# Side-chain swaps in a minibinder against a copper-binding protein

The target is a copper-binding protein from Pseudomonadota.

Target sequence: MFPMTHLRHTAAVVLASGLAGSALAHHGITGRYDASRPILISGIVTATTFSPPHPVLSVRVEQAKVADGQLGRPDEYFGPVSARPEDLGQVREVELSPVRMFYDLEAKVKPGDRVTLVALRNCLPPHQLRSTWIRLRDGEMLSYSRDWAPGVDGC

Starting binder sequence: LSEERVEELQEAYEELLDMVFAFGDPKEFMMRLFDIYEAFLEDPSEESGEIFAESLEEIARDLAEFVAEAERQ

Folding the sequences together gives this model.
């Protein structure tokens, strides 16, 4: 096994060409996110990814109703938080902003944990979901207070 | 600062993050990238966008030098 040689060659090629890495890196936070329809994603974490370009949580959705208490960042929304009926029982991937706060969740969130997210849907294909707020299994809420690309009032 | 310019800077940031991880020693470069991105997000003005762009270019040059040094070893 010679991972150092492979990594150096791969990094040099990506730096020189930028072809494959650029295409993959564009799925994260790029685009306009629809804040007119903030989406409740609440359920059990089935998988986590904390590598670049951003953290991703896969959640099996178990709740279709809006629960009591603070949900998301309501000062950023143009409409009420609601669950989508088609999500119930399905696994949904939710991207988190690529900032220190959300990368640090690797130590706090594991598969099997119950979490609540309020996600915005990207207006552009592939219409990924992004969240800047999470409630953890113990009720702790983490919110990234600065987000340059705040949601838009409809696509 | 225009939406187009913000998207360009965010794409460059994400690309550089991915390159740092692919090299296999992401810790110090990732911390620098977090620092400059979070500073930009605090006040995404024309001035802070120029600083962010310049910082991204500096980190990219440092990464290229780091890769070149690793090849000599």
């Amino acid at each position: 096994m010679f991972p150092m040689t492979h990594l150096r060659h791969t990094a040099a090629v990506v730096l020189a060409s930028g072809l494959a890495g650029s295409a993959l890196a564009h799925h994260g936070i790029t685009g306009r996110y629809d804040a007119s329809r903030p989406i409740l994603i609440s359920g059990i974490v089935t998988a986590t990814t904390f590598s670049p370009p951003h953290p991703v949580l896969s959640v099996r959705v178990e709740q279709a109703k809006v629960a009591d208490g603070q949900l998301g960042r309501p000062d950023e929304y143009f409409g009420p938080v609601s669950a989508r009926p088609e999500d119930l029982g399905q696994v949904r991937e939710v991207e988190l902003s690529p900032v220190r706060m959300f990368y640090d969740l690797e130590a706090k969130v594991k598969p099997g944990d119950r979490v609540t997210l309020v996600a915005l849907r990207n207006c552009l294909p592939p219409h990924q979901l992004r969240s800047t707020w999470i409630r953890l299994r113990d009720g702790e809420m983490l919110s990234y207070s600065r987000d340059w690309a705040p949601g838009v009032d409809g696509c | 600062l225009s939406e187009e310019r913000v998207e360009e800077l965010q794409e460059a940031y994400e690309e550089l993050l991915d390159m740092v991880f692919a090299f296999g020693d992401p810790k110090e470069f990732m911390m620098r990238l977090f620092d400059i991105y979070e500073a930009f997000l605090e006040d995404p003005s024309e001035e802070s966008g120029e600083i962010f762009a310049e910082s991204l270019e500096e980190i990219a040059r440092d990464l290229a030098e780091f890769v070149a040094e690793a090849e000599r070893q």

Every structure and binding effect described here is predicted by computation rather than measured.

## Helices 1 and 2 against the target's loops

Step 1 is E38R. In binder helix 2, Glu38 rests against target Val99 and hydrogen-bonds to the backbone of target Arg100. With E38R in place, the binder is predicted to fall far short of the starting design, which is kept. The variant cannot be placed on the target with confidence. Arginine probably fails because it cannot accept that hydrogen bond and brings a positive charge toward Arg100.

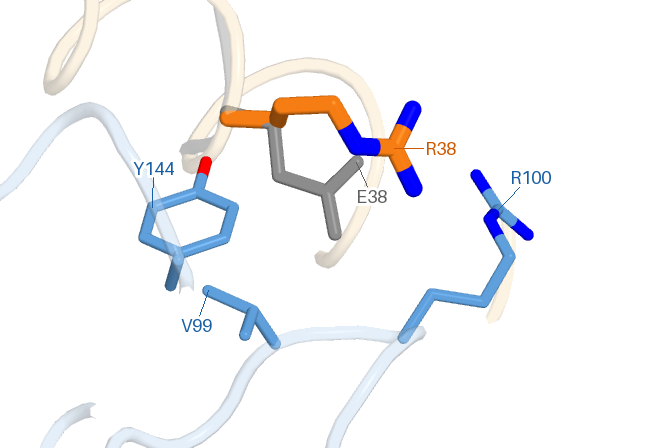
E38R near target Val99, Arg100 and Tyr144, with the variant laid onto the earlier pose, the old side chain gray, the new one orange and target residues blue. Throughout, dashed lines are the polar contacts of just the one model drawn; the text counts only contacts that most of the models share.

Step 2 is E11D+M19F, both in binder helix 1. Glu11 contacts target His26 and Thr30, and Met19 contacts target Val14. With these swaps, the binder likely ranks alongside the start in predicted binding, and neither is kept. The shorter Asp11 only grazes target His26 and His27, while Phe19 meets target Ala11. Both positions seem tolerant, although opposing effects could cancel.

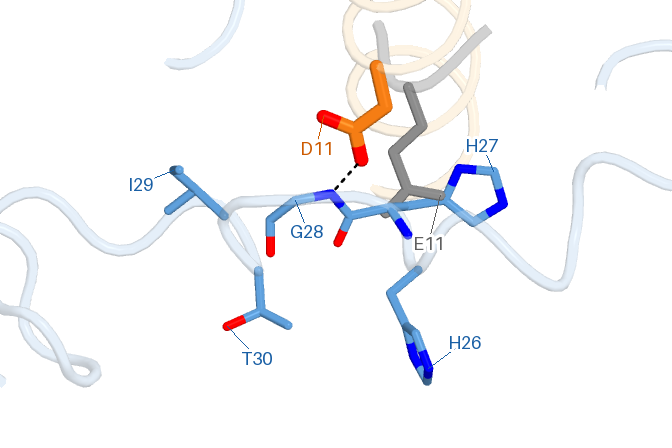
E11D beside the target stretch from His26 to Thr30.

Step 3 is E7I+D18R, also in helix 1. Binder Glu7 brushes target Thr30 and Gly31, and Asp18 just reaches target Pro52. Binding-wise, the variant is predicted to be improved, and it becomes the best design so far. Ile7 lightly touches target Thr30, Arg18 skims target Pro52 and Pro53, and binder Phe34 gains contact with target Val99. These modest changes do not clearly explain the gain, and neither swap can be credited alone.

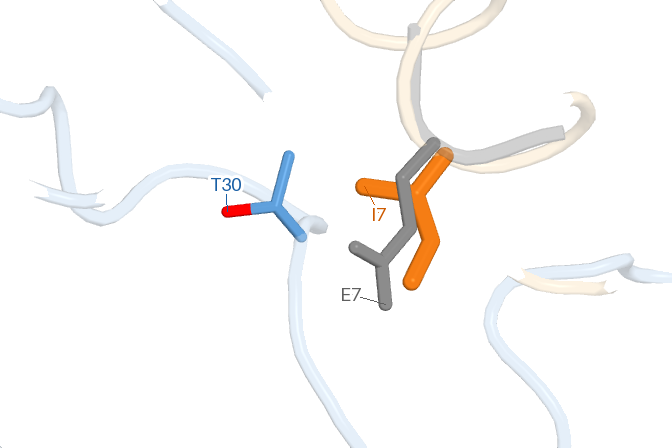
E7I beside target Thr30, with the old binder laid onto the new pose.

Step 4 is M31D, in helix 2, where binder Met31 makes only glancing contact with target Arg100. With M31D in place, the binder is predicted to outperform the best design so far, and the swap is carried forward. Asp31 forms a salt bridge with Arg100 and also hydrogen-bonds to it through the binder backbone. As the binder shifts, its Glu42 gains a salt bridge to target Arg146, while its Glu3 and Glu14 lose polar links to target Arg32 and Ile29, respectively. A polar partner probably suits Arg100 better than methionine does.

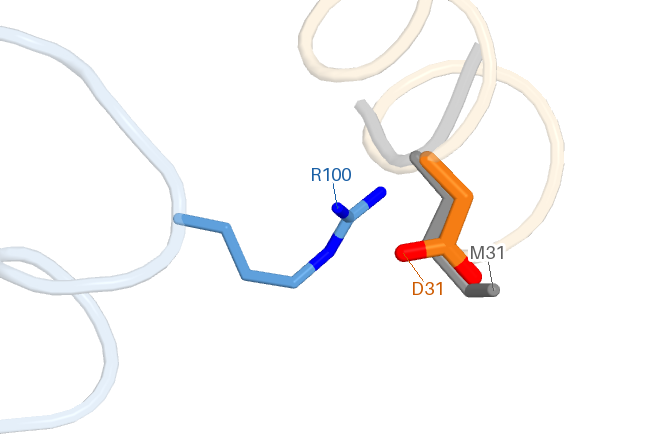
M31D beside target Arg100, with the old binder laid onto the new pose.

Step 5 applies E38R to this updated design. Here binder Glu38 has a salt bridge to target Arg100, in addition to its bond to that residue's backbone and its contact with target Val99. With E38R, the binder likely ranks far below the best design so far in modelled binding, so glutamate stays. Arg38 merely brushes target Tyr144. New contacts elsewhere, including a salt bridge from binder Glu3 to target Arg32, apparently cannot replace the hold on Arg100.

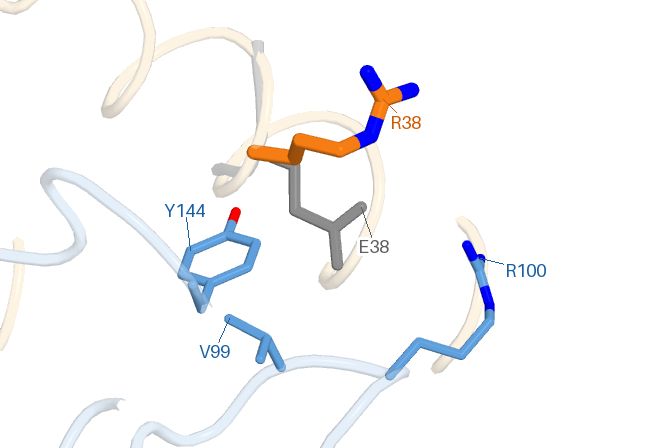
E38R with target Val99, Arg100 and Tyr144.

## The target's prolines and the interface rim

Step 6 is L17R+E71D. Binder Leu17, in helix 1, lies against target Pro52, and Glu71, in helix 3, touches target Met4. Predicted binding is severely impaired, and both swaps are dropped. Neither new residue holds a contact, and the shifted binder loses its Asp31 salt bridge to target Arg100 and its Tyr37 contact with target Pro98. Putting a charge where leucine covered a nonpolar proline ring is the likelier cause, though this pair does not isolate it.

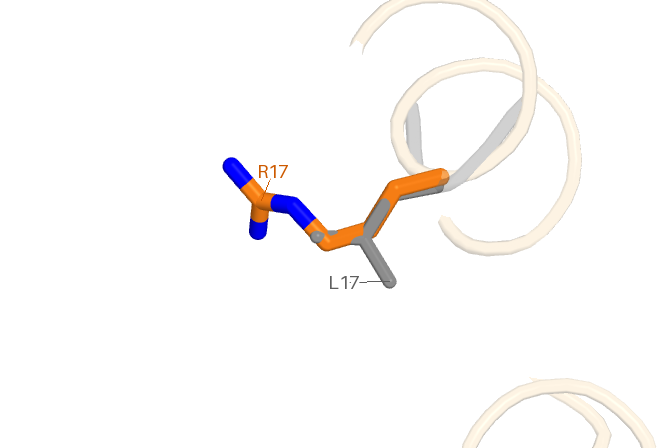
L17R, with the old binder laid onto the new pose and no target residue near enough to draw.

Step 7 is R5M+P44M. Neither binder Arg5, in helix 1, nor Pro44, in the loop after helix 2, touches the target consistently. With both swaps in place, the binder is predicted to match the best design so far, which is retained. Met5 finds no partner, and Met44 grazes target Arg146 and Trp148. The pose shifts and binder Leu41 loses target Trp148, but the swapped positions seem too peripheral to matter much.

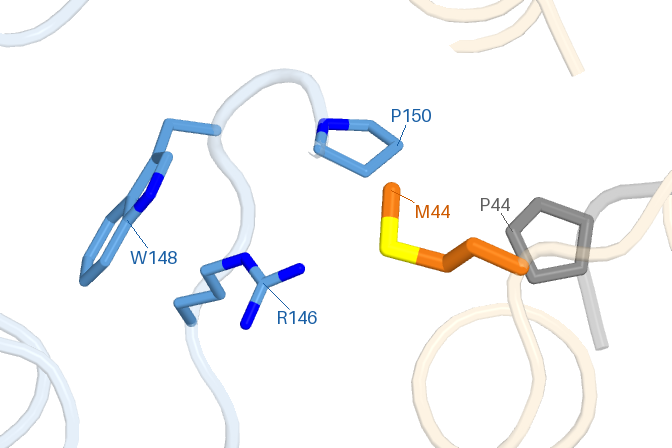
P44M near target Arg146, Trp148 and Pro150.

Step 8 is Y13A+P44I. In helix 1, binder Tyr13 sits against target Pro98 and hydrogen-bonds to its backbone, while binder Pro44 has no stable partner. With this pair, the binder is expected to rank far below the best design so far, and neither swap is kept. No reliable bound arrangement emerges. Alanine lacks both the ring and the hydroxyl of tyrosine, and position 44 tolerated methionine, so Y13A is the main suspect. A cost from isoleucine remains possible.

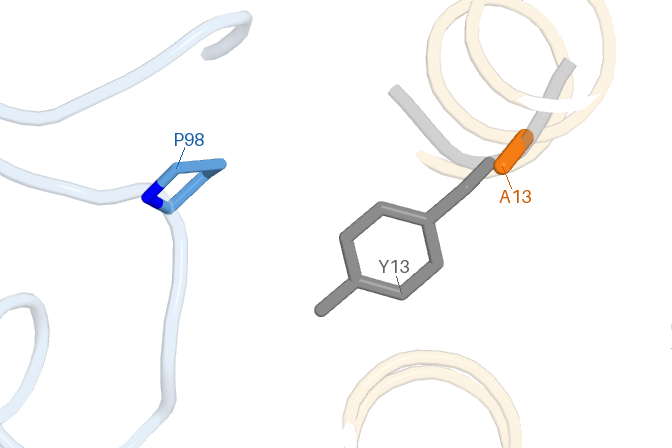
Y13A beside target Pro98.

Step 9 is E8F+F23M, in helix 1. Binder Glu8 has no lasting target contact, and Phe23 leans on target Leu7. Binding-wise, the variant is computed to be essentially unchanged, and it is set aside. Neither Phe8 nor Met23 settles on the target, suggesting that the Leu7 contact contributes little.

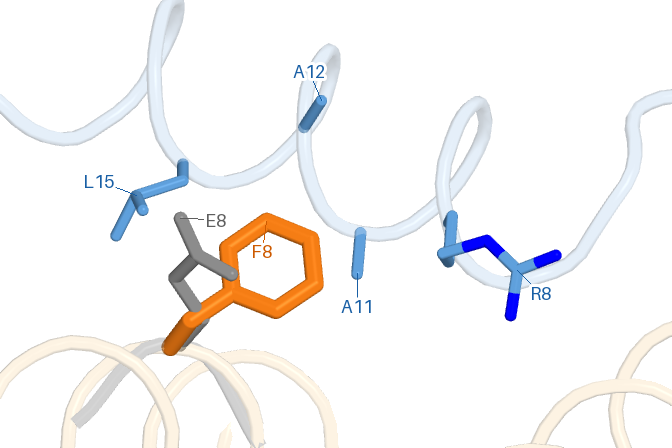
E8F near target Arg8, Ala11, Ala12 and Leu15, with the old binder laid onto the new pose.

Step 10 is L17Y, which replaces the binder leucine lying on target Pro52. With L17Y in place, the binder is predicted to underperform the best design so far by a wide margin, so leucine stays. Tyr17 still meets Pro52 and also reaches target Tyr103, but the pose changes. The contacts alone do not explain the loss. Tyrosine, like arginine, may be too long and polar for a site that fits leucine.

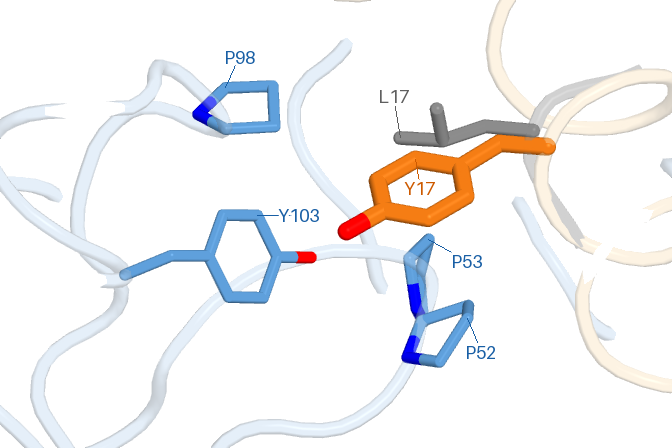
L17Y among target Pro52, Pro53, Pro98 and Tyr103.

Step 11 is E14P. Binder Glu14, midway along helix 1, touches target Pro53. With E14P, the binder likely ranks far below the best design so far in predicted affinity, and the swap is discarded. Its placement on the target becomes uncertain. Proline lacks the backbone NH that a helix needs for hydrogen bonding, so it probably distorts the segment carrying binder Tyr13 and Leu17.

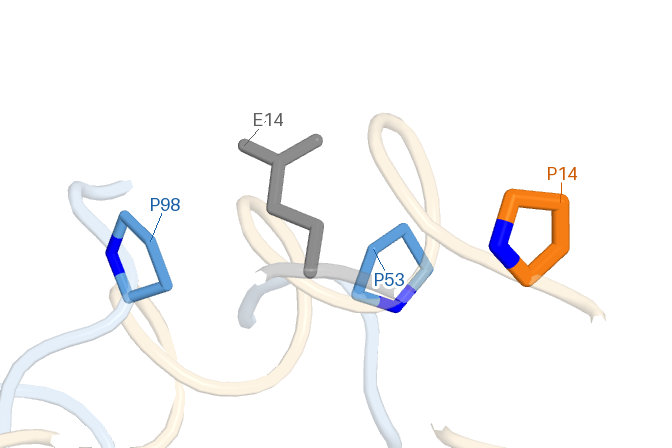
E14P near target Pro53 and Pro98, with the variant laid onto the earlier pose.

Step 12 is E3I, at the start of helix 1, where binder Glu3 skims target Thr30. Modelled binding is about unchanged, and the swap is not kept. Ile3 just reaches target Gly31. Binder Glu42 loses its packing and salt bridge with target Arg146, which suggests that this pairing is dispensable.

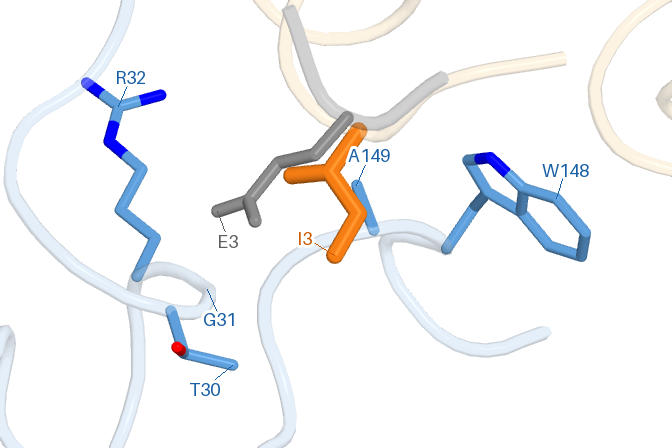
E3I near target Thr30, Gly31, Arg32 and Trp148.

## Around target Val99 and Tyr144, and the target's N-terminal segment

Step 13 is L41Y+A53G. Binder Leu41, in helix 2, nestles against target Tyr144 and Trp148, while Ala53, in helix 3, has no regular target contact. With these swaps in place, the binder is expected to match the best design so far, and neither is carried forward. Tyr41 instead contacts target Asp147, whose backbone gains a hydrogen bond from binder Gln10 in the shifted pose. Gly53 stays off the target. This edge seems able to trade one set of contacts for another.

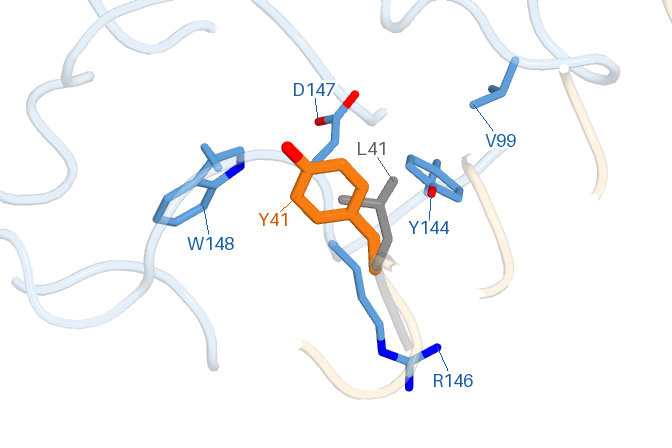
L41Y with target Val99, Tyr144, Arg146, Asp147 and Trp148.

Step 14 is F34E. In helix 2, binder Phe34 fits against target Val99, Arg100 and Tyr103. Binding-wise, the variant is predicted to be greatly impaired, so phenylalanine stays. Glu34 keeps Val99 and hydrogen-bonds to the Arg100 backbone, but loses Tyr103. The binder moves, breaking its Asp35 salt bridge to Arg100 and bringing its positive Lys27 near that arginine. An extra acid apparently cannot replace the broad nonpolar surface of the ring.

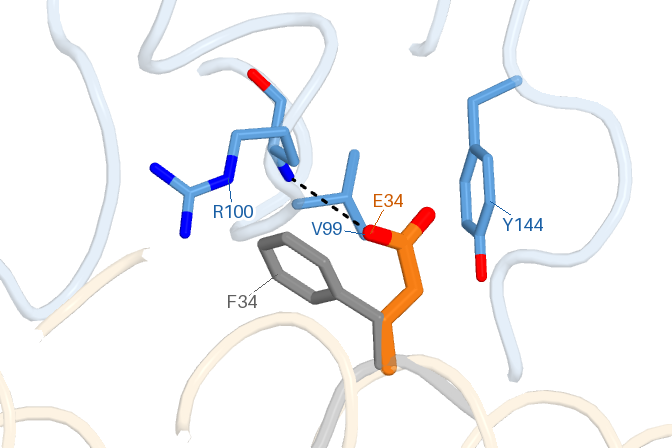
F34E near target Val99, Arg100 and Tyr144, with the old binder laid onto the new pose.

Step 15 is E38V, at the binder glutamate that engages target Val99 and Arg100. With E38V, the binder is predicted to rank far below the best design so far, and the swap is dropped. Val38 contacts target Tyr144 but makes no polar bonds to Arg100. Since neutral valine also fares badly, charge repulsion is unlikely to be the whole story for arginine. The shared problem is probably the missing carboxylate.

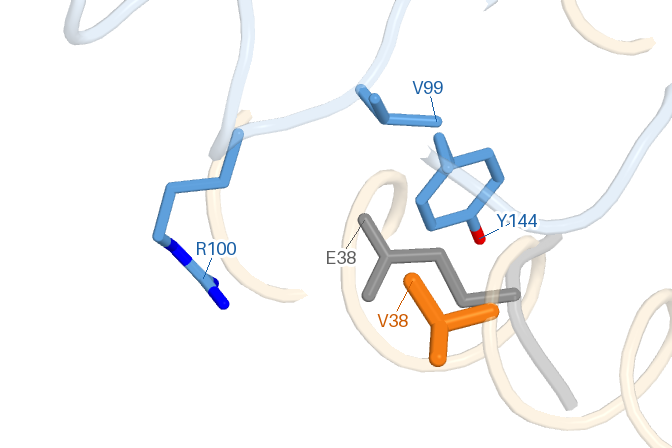
E38V with target Val99, Arg100 and Tyr144.

Step 16 is E71Y, in helix 3, where binder Glu71 touches target Met4. With E71Y in place, the binder is computed to match the best design so far, which is retained. The pose shifts and Tyr71 holds no target contact. The Met4 contact thus looks expendable, which strengthens the case against L17R in step 6.

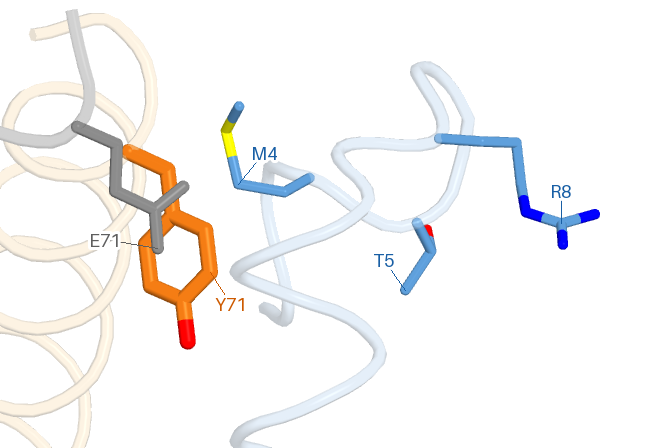
E71Y near target Met4, Thr5 and Arg8.

Step 17 is M19Q+D31Q. Binder Met19 now lies against target Thr10 and Ala11, and Asp31 holds target Arg100 by a salt bridge and a hydrogen bond from the binder backbone. With this pair, the binder likely ranks above the best design so far in predicted binding, and both swaps are kept. In a shifted pose, Gln19 meets target Val13, while Gln31 keeps the backbone bond and trades the salt bridge for a hydrogen bond to Arg100. Binder Glu3 regains its salt bridge to target Arg32. Neither swap is isolated, but position 31 apparently works without a negative charge.

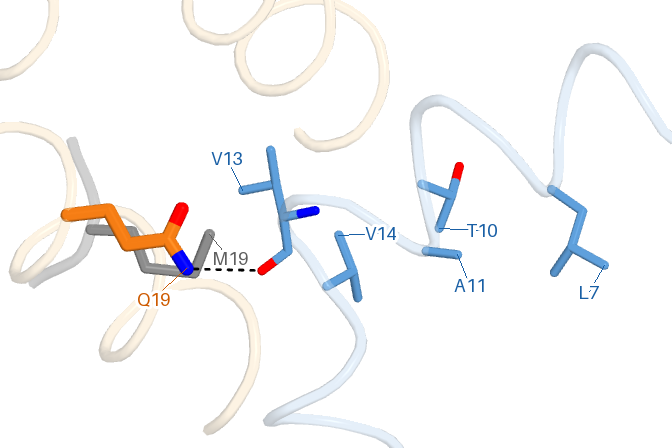
M19Q among target Leu7, Thr10, Ala11, Val13 and Val14.

## The whole interface

The best design overall is the step 17 variant, which differs from the start by E7I+D18R+M19Q+M31Q. It is predicted to bind far better than the start, and its interface is modelled with confidence.

Final binder sequence: LSEERVIELQEAYEELLRQVFAFGDPKEFMQRLFDIYEAFLEDPSEESGEIFAESLEEIARDLAEFVAEAERQ

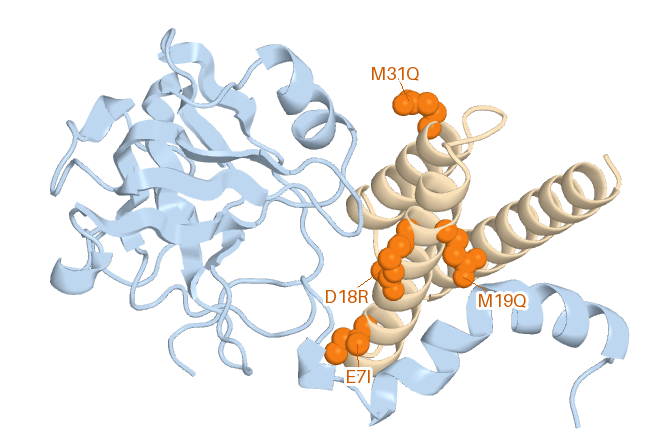
The final complex, with the target pale blue, the binder pale orange and side chains that differ from the start as orange spheres.

The predictions favor a binder that grips the target from Pro98 to Arg100 and covers nearby Pro52. On binder helix 2, the clearest needs are glutamate at 38, bonding to both the backbone and side chain of target Arg100, and phenylalanine at 34, against target Val99, Arg100 and Tyr103. Binder position 31 favors a polar partner for Arg100, such as glutamine or aspartate. Binder Asp35 and Tyr37 join this patch, though neither is tested by a swap.

On binder helix 1, the predictions favor a compact nonpolar leucine at 17 against target Pro52 and, on less direct evidence, tyrosine at 13 against target Pro98. Ile7, Arg18 and Gln19 of the binder belong to favorable pairs, but their individual worth is unknown. Binder positions 3, 41 and 71 appear more forgiving. The changes to avoid are removing the carboxylate at 38, stripping the ring from 34 or probably 13, placing a long polar side chain at 17, and putting proline in the middle of helix 1.